Nanobody replacements against a 4-vinyl reductase 4VR domain-containing protein

Target sequence: MAKHAPQLPIEVDSETGVWTTDALPMLYVPRHFFVNNHMGIEEVLGADAYAEILYKAGYKSAWHWCEKEAECHGLEGVAVFEHYMKRLSQRGWGLFEIERINLEEGTAEVRLRHSAFVYVYGKVNRKVDYMFTGWFAGAMDQILAARGSSLRTVAEQVYSGAEDGHEDGLFVVKPL

Starting nanobody: EVQLVESGGGLVQAGGSLRLSCVASGIMTDYNGMAWYRQPPGNERDWVATIYMTLQVYADSVKGRFTVSRDNAKNTLYLQMNSLEPEDTATYYCWDVKRKIWGQGTLVTVSS

Computed backbone of the complex, before any changes:
Amino acid sequence: MAKHAPQLPIEVDSETGVWTTDALPMLYVPRHFFVNNHMGIEEVLGADAYAEILYKAGYKSAWHWCEKEAECHGLEGVAVFEHYMKRLSQRGWGLFEIERINLEEGTAEVRLRHSAFVYVYGKVNRKVDYMFTGWFAGAMDQILAARGSSLRTVAEQVYSGAEDGHEDGLFVVKPL
Amino acid sequence: EVQLVESGGGLVQAGGSLRLSCVASGIMTDYNGMAWYRQPPGNERDWVATIYMTLQVYADSVKGRFTVSRDNAKNTLYLQMNSLEPEDTATYYCWDVKRKIWGQGTLVTVSS
């Protein structure tokens, strides 16, 4: 296989050792390190409780990130959502592809291939990558707010690549 | 072979309260998550609440009305349900997160 340099702009501050991408402090960690931590917490709380916590935290983080990136890069509308999917994919979470998006309706469909969670969990016939769900609604709602819309959304994971019969994950965003 | 037995279900009018209990036949500790689920008639089981050590997490539909607690000395998990609504009608199950075992369930019927 051909090897490529990361297409993500990574900078290191020589005084602090802090890694950044687009002025955001970052960590570079193996998939199994992060997913093993996720598994440990899930085991003690249960997936439904943990999914609730992660949805709320992820929604806020995605909103903040999209707001900052839109300002820094002069982006608006669908371009903000596209930029977010590209950066998530470049950071190694998996390959995020927009199947469709409609800002007037407040809807989107996102396909996730090669999910970091599915890679580590394998075929366990349940959703394992639900952490991303709130990120899509947070991103959509930031974009809607920036356009002056009062429309707000919720996201759901339709299926995971860890489920029997599915190679990929699918997430949907829809109006409240 | 740990078993879980729920009790405290029954018929109650809307606005009323019930307290469910789930007694474990084995040792219950703070280090095992315990949860309540409910299955409305003709529907799938829905998560209601989880307790782990001092952390309590609730589904949005019951937050502010239900309180999960436990008494490890009695090997008992509780669900205090206040301001009950007809939509709360379901069979309620306790779930041991670590051992992955269900109780047999207790039926709660909320009349309007």

The site is a mostly helical stretch of the target, from Glu43 to Lys56, where nonpolar Val44, Leu45, Ala49 and Ile53 lie among charged residues. Numbering is sequential along each chain and follows no antibody scheme. All structures and changes in binding here are computed, with nothing measured at the bench.

In the starting binder's CDR2 loop, Tyr52 rests on target Val44 and Leu45, Thr50 on Leu45 and Ala49, Leu55 on Leu45, and Val57 on Ala49 and Ile53. In the framework, Trp47 covers target Asp48, Ala49 and Glu52, and Tyr37 hydrogen-bonds to Asp48. Binder Asp60 forms a salt bridge with target Lys56. Each round is compared with the parent, the best design so far.

1. Tyr52→Phe + Leu55→Glu: a worse binder, by prediction. Both CDR2 positions touch target Leu45 in the parent, and the variant has no reliable pose. A charged glutamate may be costly beside that nonpolar side chain, but this round cannot separate the two replacements.

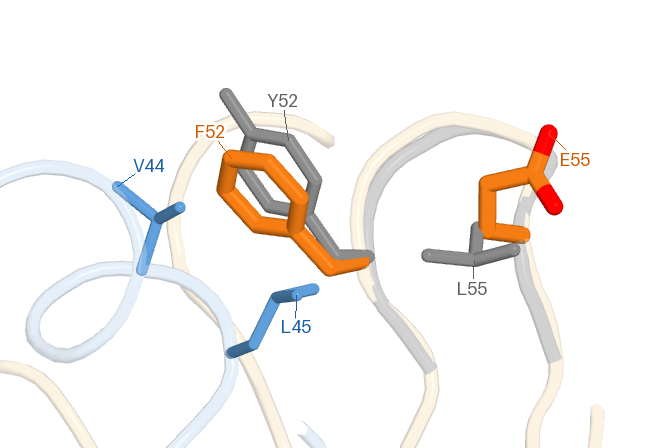
Tyr52→Phe + Leu55→Glu laid onto the parent's pose, with old side chains gray, new ones orange, and target Val44 and Leu45 blue. Dashes in these pictures mark polar contacts in a single prediction; the description keeps to bonds found in a majority of the models.

2. With Tyr58→Glu, predicted binding suffers. This CDR2 tyrosine only grazes target Glu52, and the variant cannot be placed with confidence. Repulsion between the two glutamates is a plausible cause.

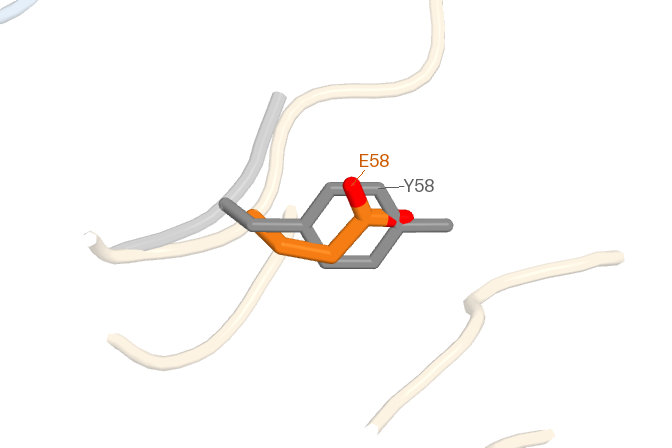
Tyr58→Glu on the parent's pose, with no target residue close enough to draw.

3. Binding after Tyr52→Leu + Leu55→Val: about unchanged, as modelled. Smaller nonpolar side chains may serve adequately against target Val44 and Leu45, though the pose is too uncertain to show it. The parent stays.

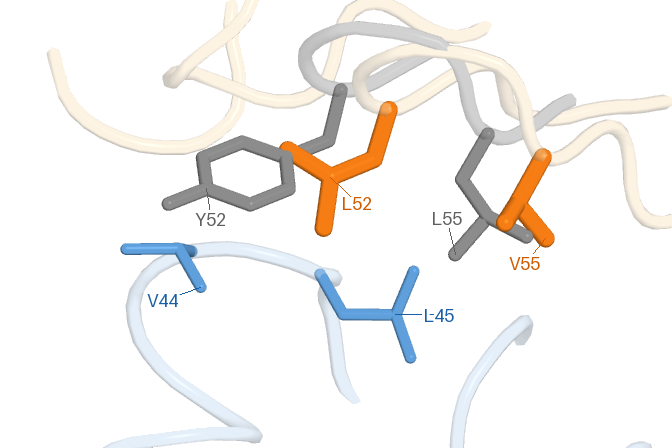
Tyr52→Leu + Leu55→Val beside target Val44 and Leu45.

4. Computed binding strength for Tyr52→Ile + Val57→Phe is lower than for the parent. The pair removes a ring from target Val44 and Leu45 and adds one where valine meets Ala49 and Ile53. Either change of shape could spoil the fit, and the new contacts are unresolved.

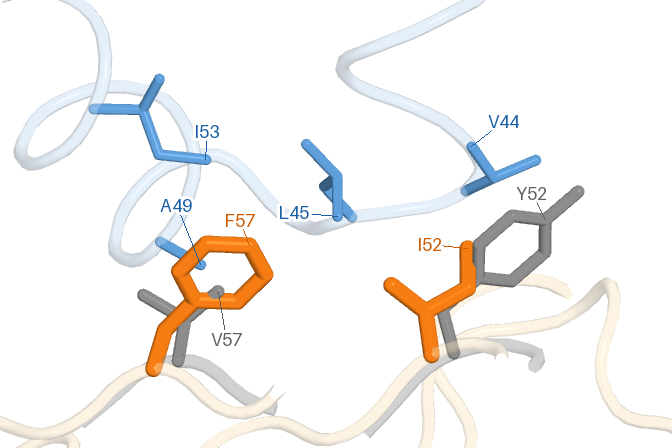
Tyr52→Ile + Val57→Phe with target Val44, Leu45, Ala49 and Ile53.

5. Gly33→Leu + Tyr52→Val: a weaker predicted binder. Gly33, in CDR1, lightly touches target Val44. Leucine may crowd that spot, while valine offers Val44 and Leu45 less surface than tyrosine, but no dependable pose confirms either idea.

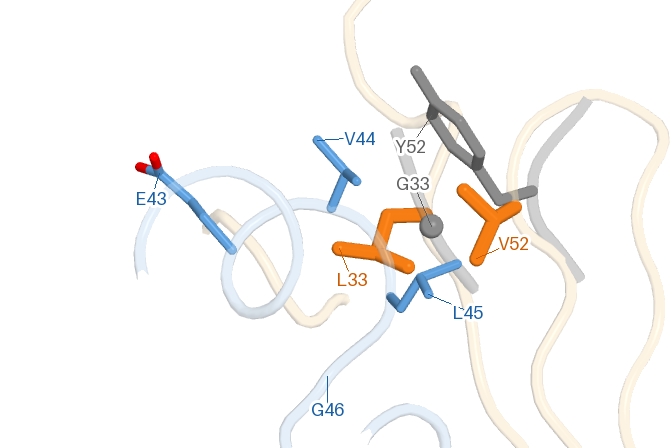
Gly33→Leu + Tyr52→Val on the parent's pose, near target Glu43 through Gly46.

6. With Thr50→Val + Tyr52→Lys, modelled binding weakens. Both parent residues lean on target Leu45, and the variant's placement is unclear. Burying lysine's charge there is a likely cost, although losing the threonine hydroxyl may also matter.

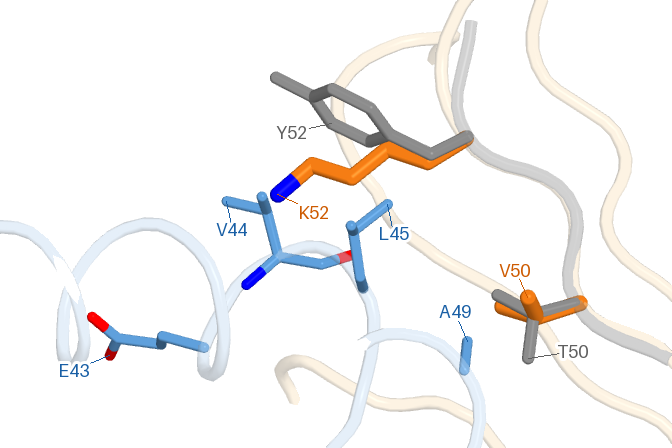
Thr50→Val + Tyr52→Lys on the parent's pose, with target Glu43, Val44, Leu45 and Ala49.

7. Binding after Tyr52→Ile + Leu55→Phe: reduced, in the prediction. The parent's packing around target Val44 and Leu45 gives way to an uncertain pose. Both new residues are hydrophobic, which suggests that shape matters here as well as nonpolar character.

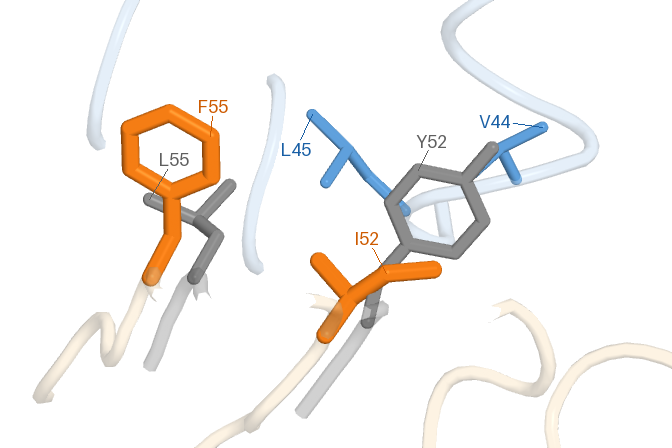
Tyr52→Ile + Leu55→Phe beside target Val44 and Leu45.

8. Expected binding for Thr50→Ile + Tyr52→Asp falls below the parent's. The original residues cover target Val44, Leu45 and Ala49, a poor setting for aspartate's charge and possibly a tight one for isoleucine. The variant yields no trustworthy contacts to check this against.

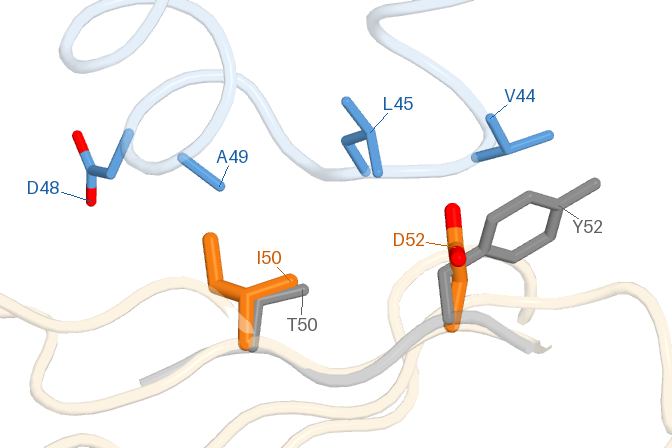
Thr50→Ile + Tyr52→Asp on the parent's pose, with target Val44, Leu45, Asp48 and Ala49.

9. Val97→Phe: a worse binder, as computed. This CDR3 valine skims target Glu43 through Gly46, where a helix runs into a loop. The variant finds no settled pose, perhaps because the ring has too little room.

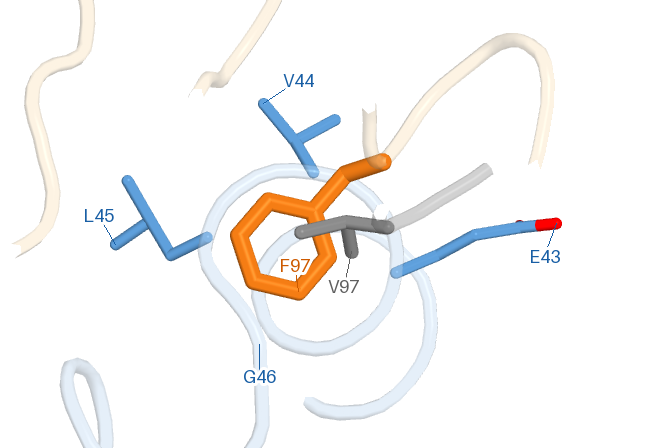
Val97→Phe beside target Glu43, Val44, Leu45 and Gly46.

10. With Tyr52→Phe alone, predicted binding improves. The ring still lies on target Val44 and Leu45, and shedding its hydroxyl probably suits that nonpolar surface. Binder Val97 gains packing on Val44, while binder Leu55 loses its packing on Leu45 and Asp60 its salt bridge to target Lys56. This variant becomes the parent, and comparison with round 1 points to Glu55 as the liability there.

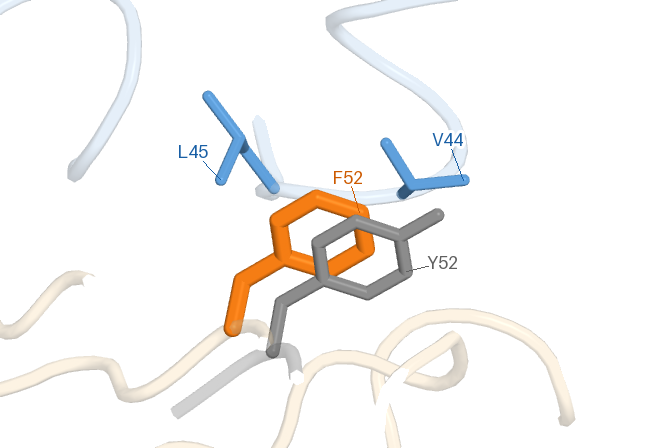
Tyr52→Phe against target Val44 and Leu45.

11. Binding after Phe52→Leu + Val57→Leu: sharply reduced, as modelled. In the parent, Phe52 covers target Val44 and Leu45, and Val57 meets Ala49, Glu52 and Ile53. The variant's pose is unreliable. Since Leu52 is tolerated in round 3, the longer Leu57 may be adding to the cost of giving up phenylalanine.

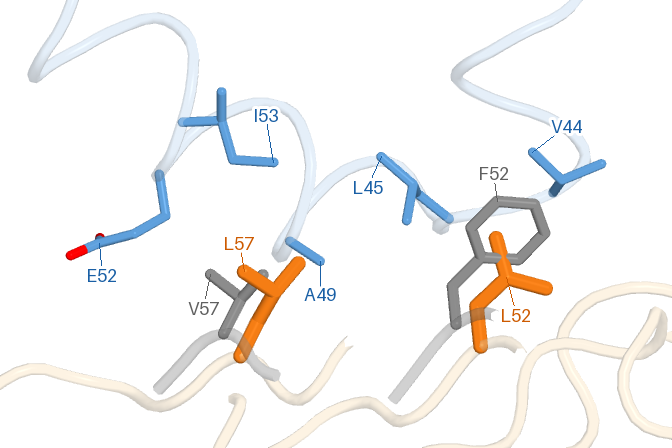
Phe52→Leu + Val57→Leu with target Val44, Leu45, Ala49, Glu52 and Ile53.

12. Predicted binding strength for Tyr31→Arg + Gln56→Thr is far higher than for the parent. CDR1 position 31 only brushes target Val44 before and after, and CDR2 position 56 has no steady contact in either form, so the contacts do not explain the gain. Arginine might complement this acidic site from a distance, but neither replacement is tested alone. Both carry forward.

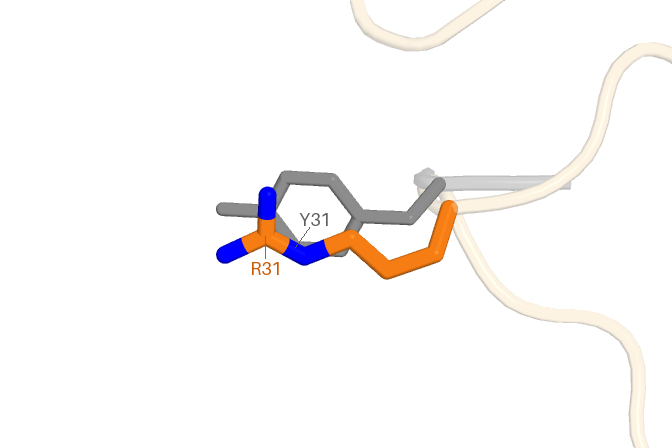
Tyr31→Arg, with no target residue close enough to draw.

13. Gly33→Phe: a far worse binder, by prediction. In the current parent, Gly33 forms a backbone-to-backbone hydrogen bond with target Val44. A bulky ring probably prevents so close an approach, and the variant has no convincing pose.

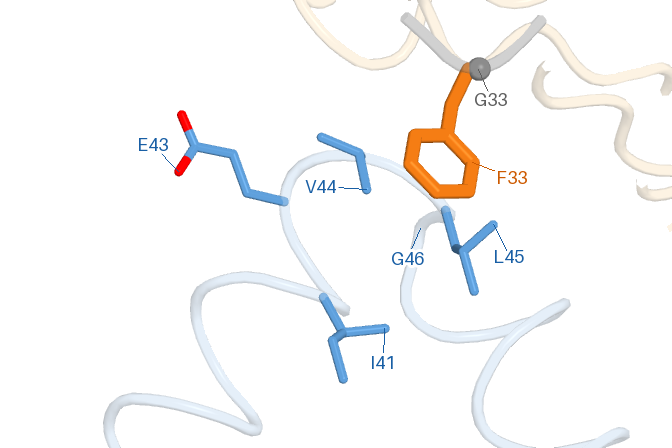
Gly33→Phe on the parent's pose, with target Ile41 and Glu43 through Gly46.

14. With Gly33→Ala + Thr54→Asp, computed binding improves. Ala33 makes light contact with target Val44 and Leu45 in place of the backbone hydrogen bond, and binder Val97 loses its packing on Val44. CDR2 position 54 has no lasting contact before or after. A methyl group seems to fit where a ring does not, but the contacts leave the gain unexplained. The pair enters the parent.

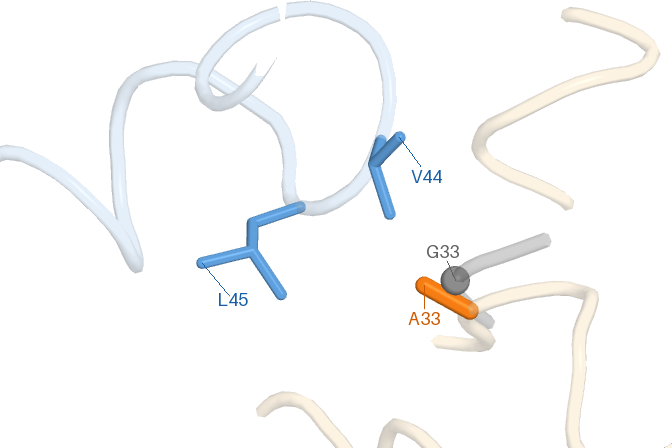
Gly33→Ala beside target Val44 and Leu45.

15. Binding after Phe52→Trp + Leu55→Val: greatly reduced, in the prediction. Tryptophan still sits on target Val44 and Leu45, while valine loses leucine's faint contact with Leu45 and Ile53. Val55 is tolerated alongside Leu52 in round 3, so the larger ring is the likelier cause.

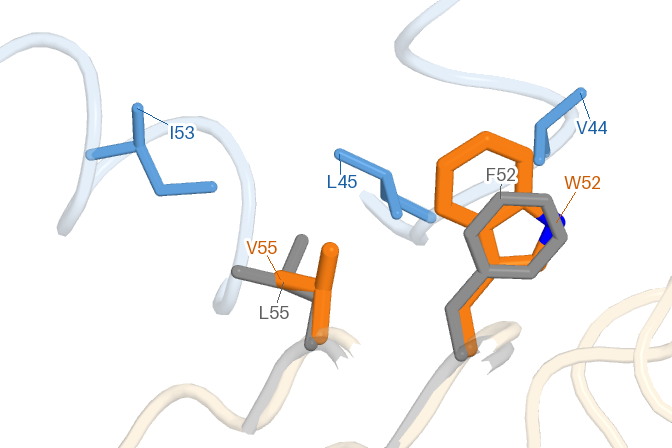
Phe52→Trp + Leu55→Val with target Val44, Leu45 and Ile53.

16. Modelled binding strength for Ala33→Phe + Val97→Trp is far below the parent's. Two small residues that skim target Val44 and Leu45 become large aromatics, and the pose turns uncertain. Crowding at the helix end would agree with rounds 9 and 13.

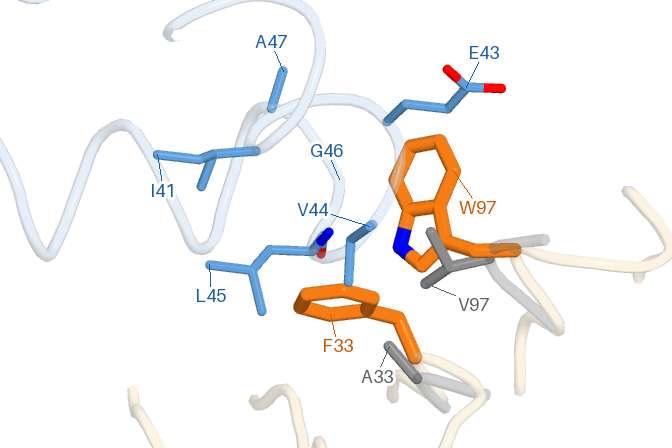
Ala33→Phe + Val97→Trp on the parent's pose, with target Ile41 and Glu43 through Ala47.

17. Leu55→Phe + Tyr58→Ser: a poorer predicted binder. Phe55 presses against target Ile53, which leucine only grazes, and Ser58 keeps a slight contact with target Glu52 while adding one with Lys56. These contacts do not account for the loss, and the parent stays.

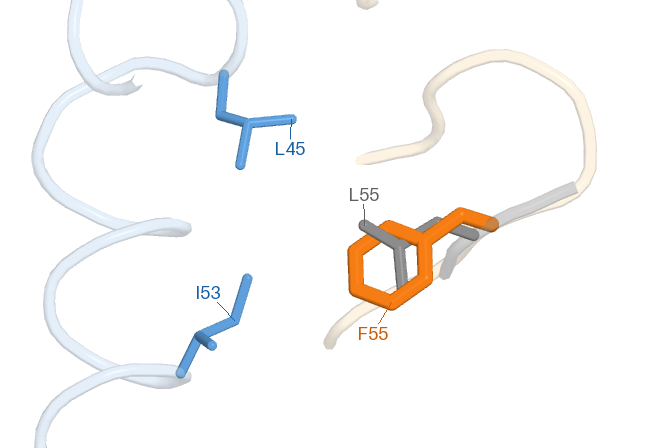
Leu55→Phe beside target Leu45 and Ile53.

The best design is that of round 14, carrying Tyr31→Arg + Gly33→Ala + Tyr52→Phe + Thr54→Asp + Gln56→Thr. It is predicted to bind far better than the start, with a confidently modelled interface.

Final nanobody: EVQLVESGGGLVQAGGSLRLSCVASGIMTDRNAMAWYRQPPGNERDWVATIFMDLTVYADSVKGRFTVSRDNAKNTLYLQMNSLEPEDTATYYCWDVKRKIWGQGTLVTVSS

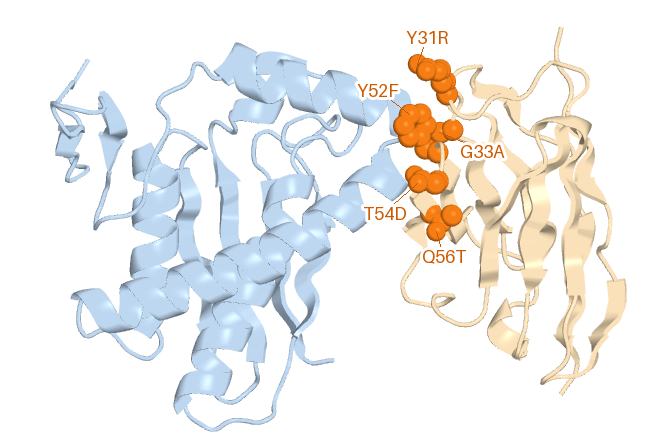
The final complex, with the target pale blue, the binder pale orange, and side chains that differ from the start as orange spheres.

The predictions favor a binder that covers the target's nonpolar patch with side chains of closely matched size. At binder position 52, phenylalanine is the best residue tried against target Val44 and Leu45. Compact Thr50 and Val57 meet target Ala49, with Val57 also reaching Glu52 and Ile53. The framework supplies Trp47's broad ring, Tyr37's hydrogen bond to target Asp48 and Asp60's salt bridge to Lys56, though none of these three is varied. Binder Asp60 and Lys63 also remain near like charges, target Glu52 and Lys56 respectively.

Near the helix end, the predictions favor small binder residues, Ala33 and Val97. Arg31 with Thr56, and Ala33 with Asp54, are supported only as pairs. They disfavor large rings at binder positions 33 and 97 and glutamate at 55 or 58. Less certainly, because the evidence comes from paired replacements, they also disfavor a charge or tryptophan at 52 and side chains larger than valine at 57.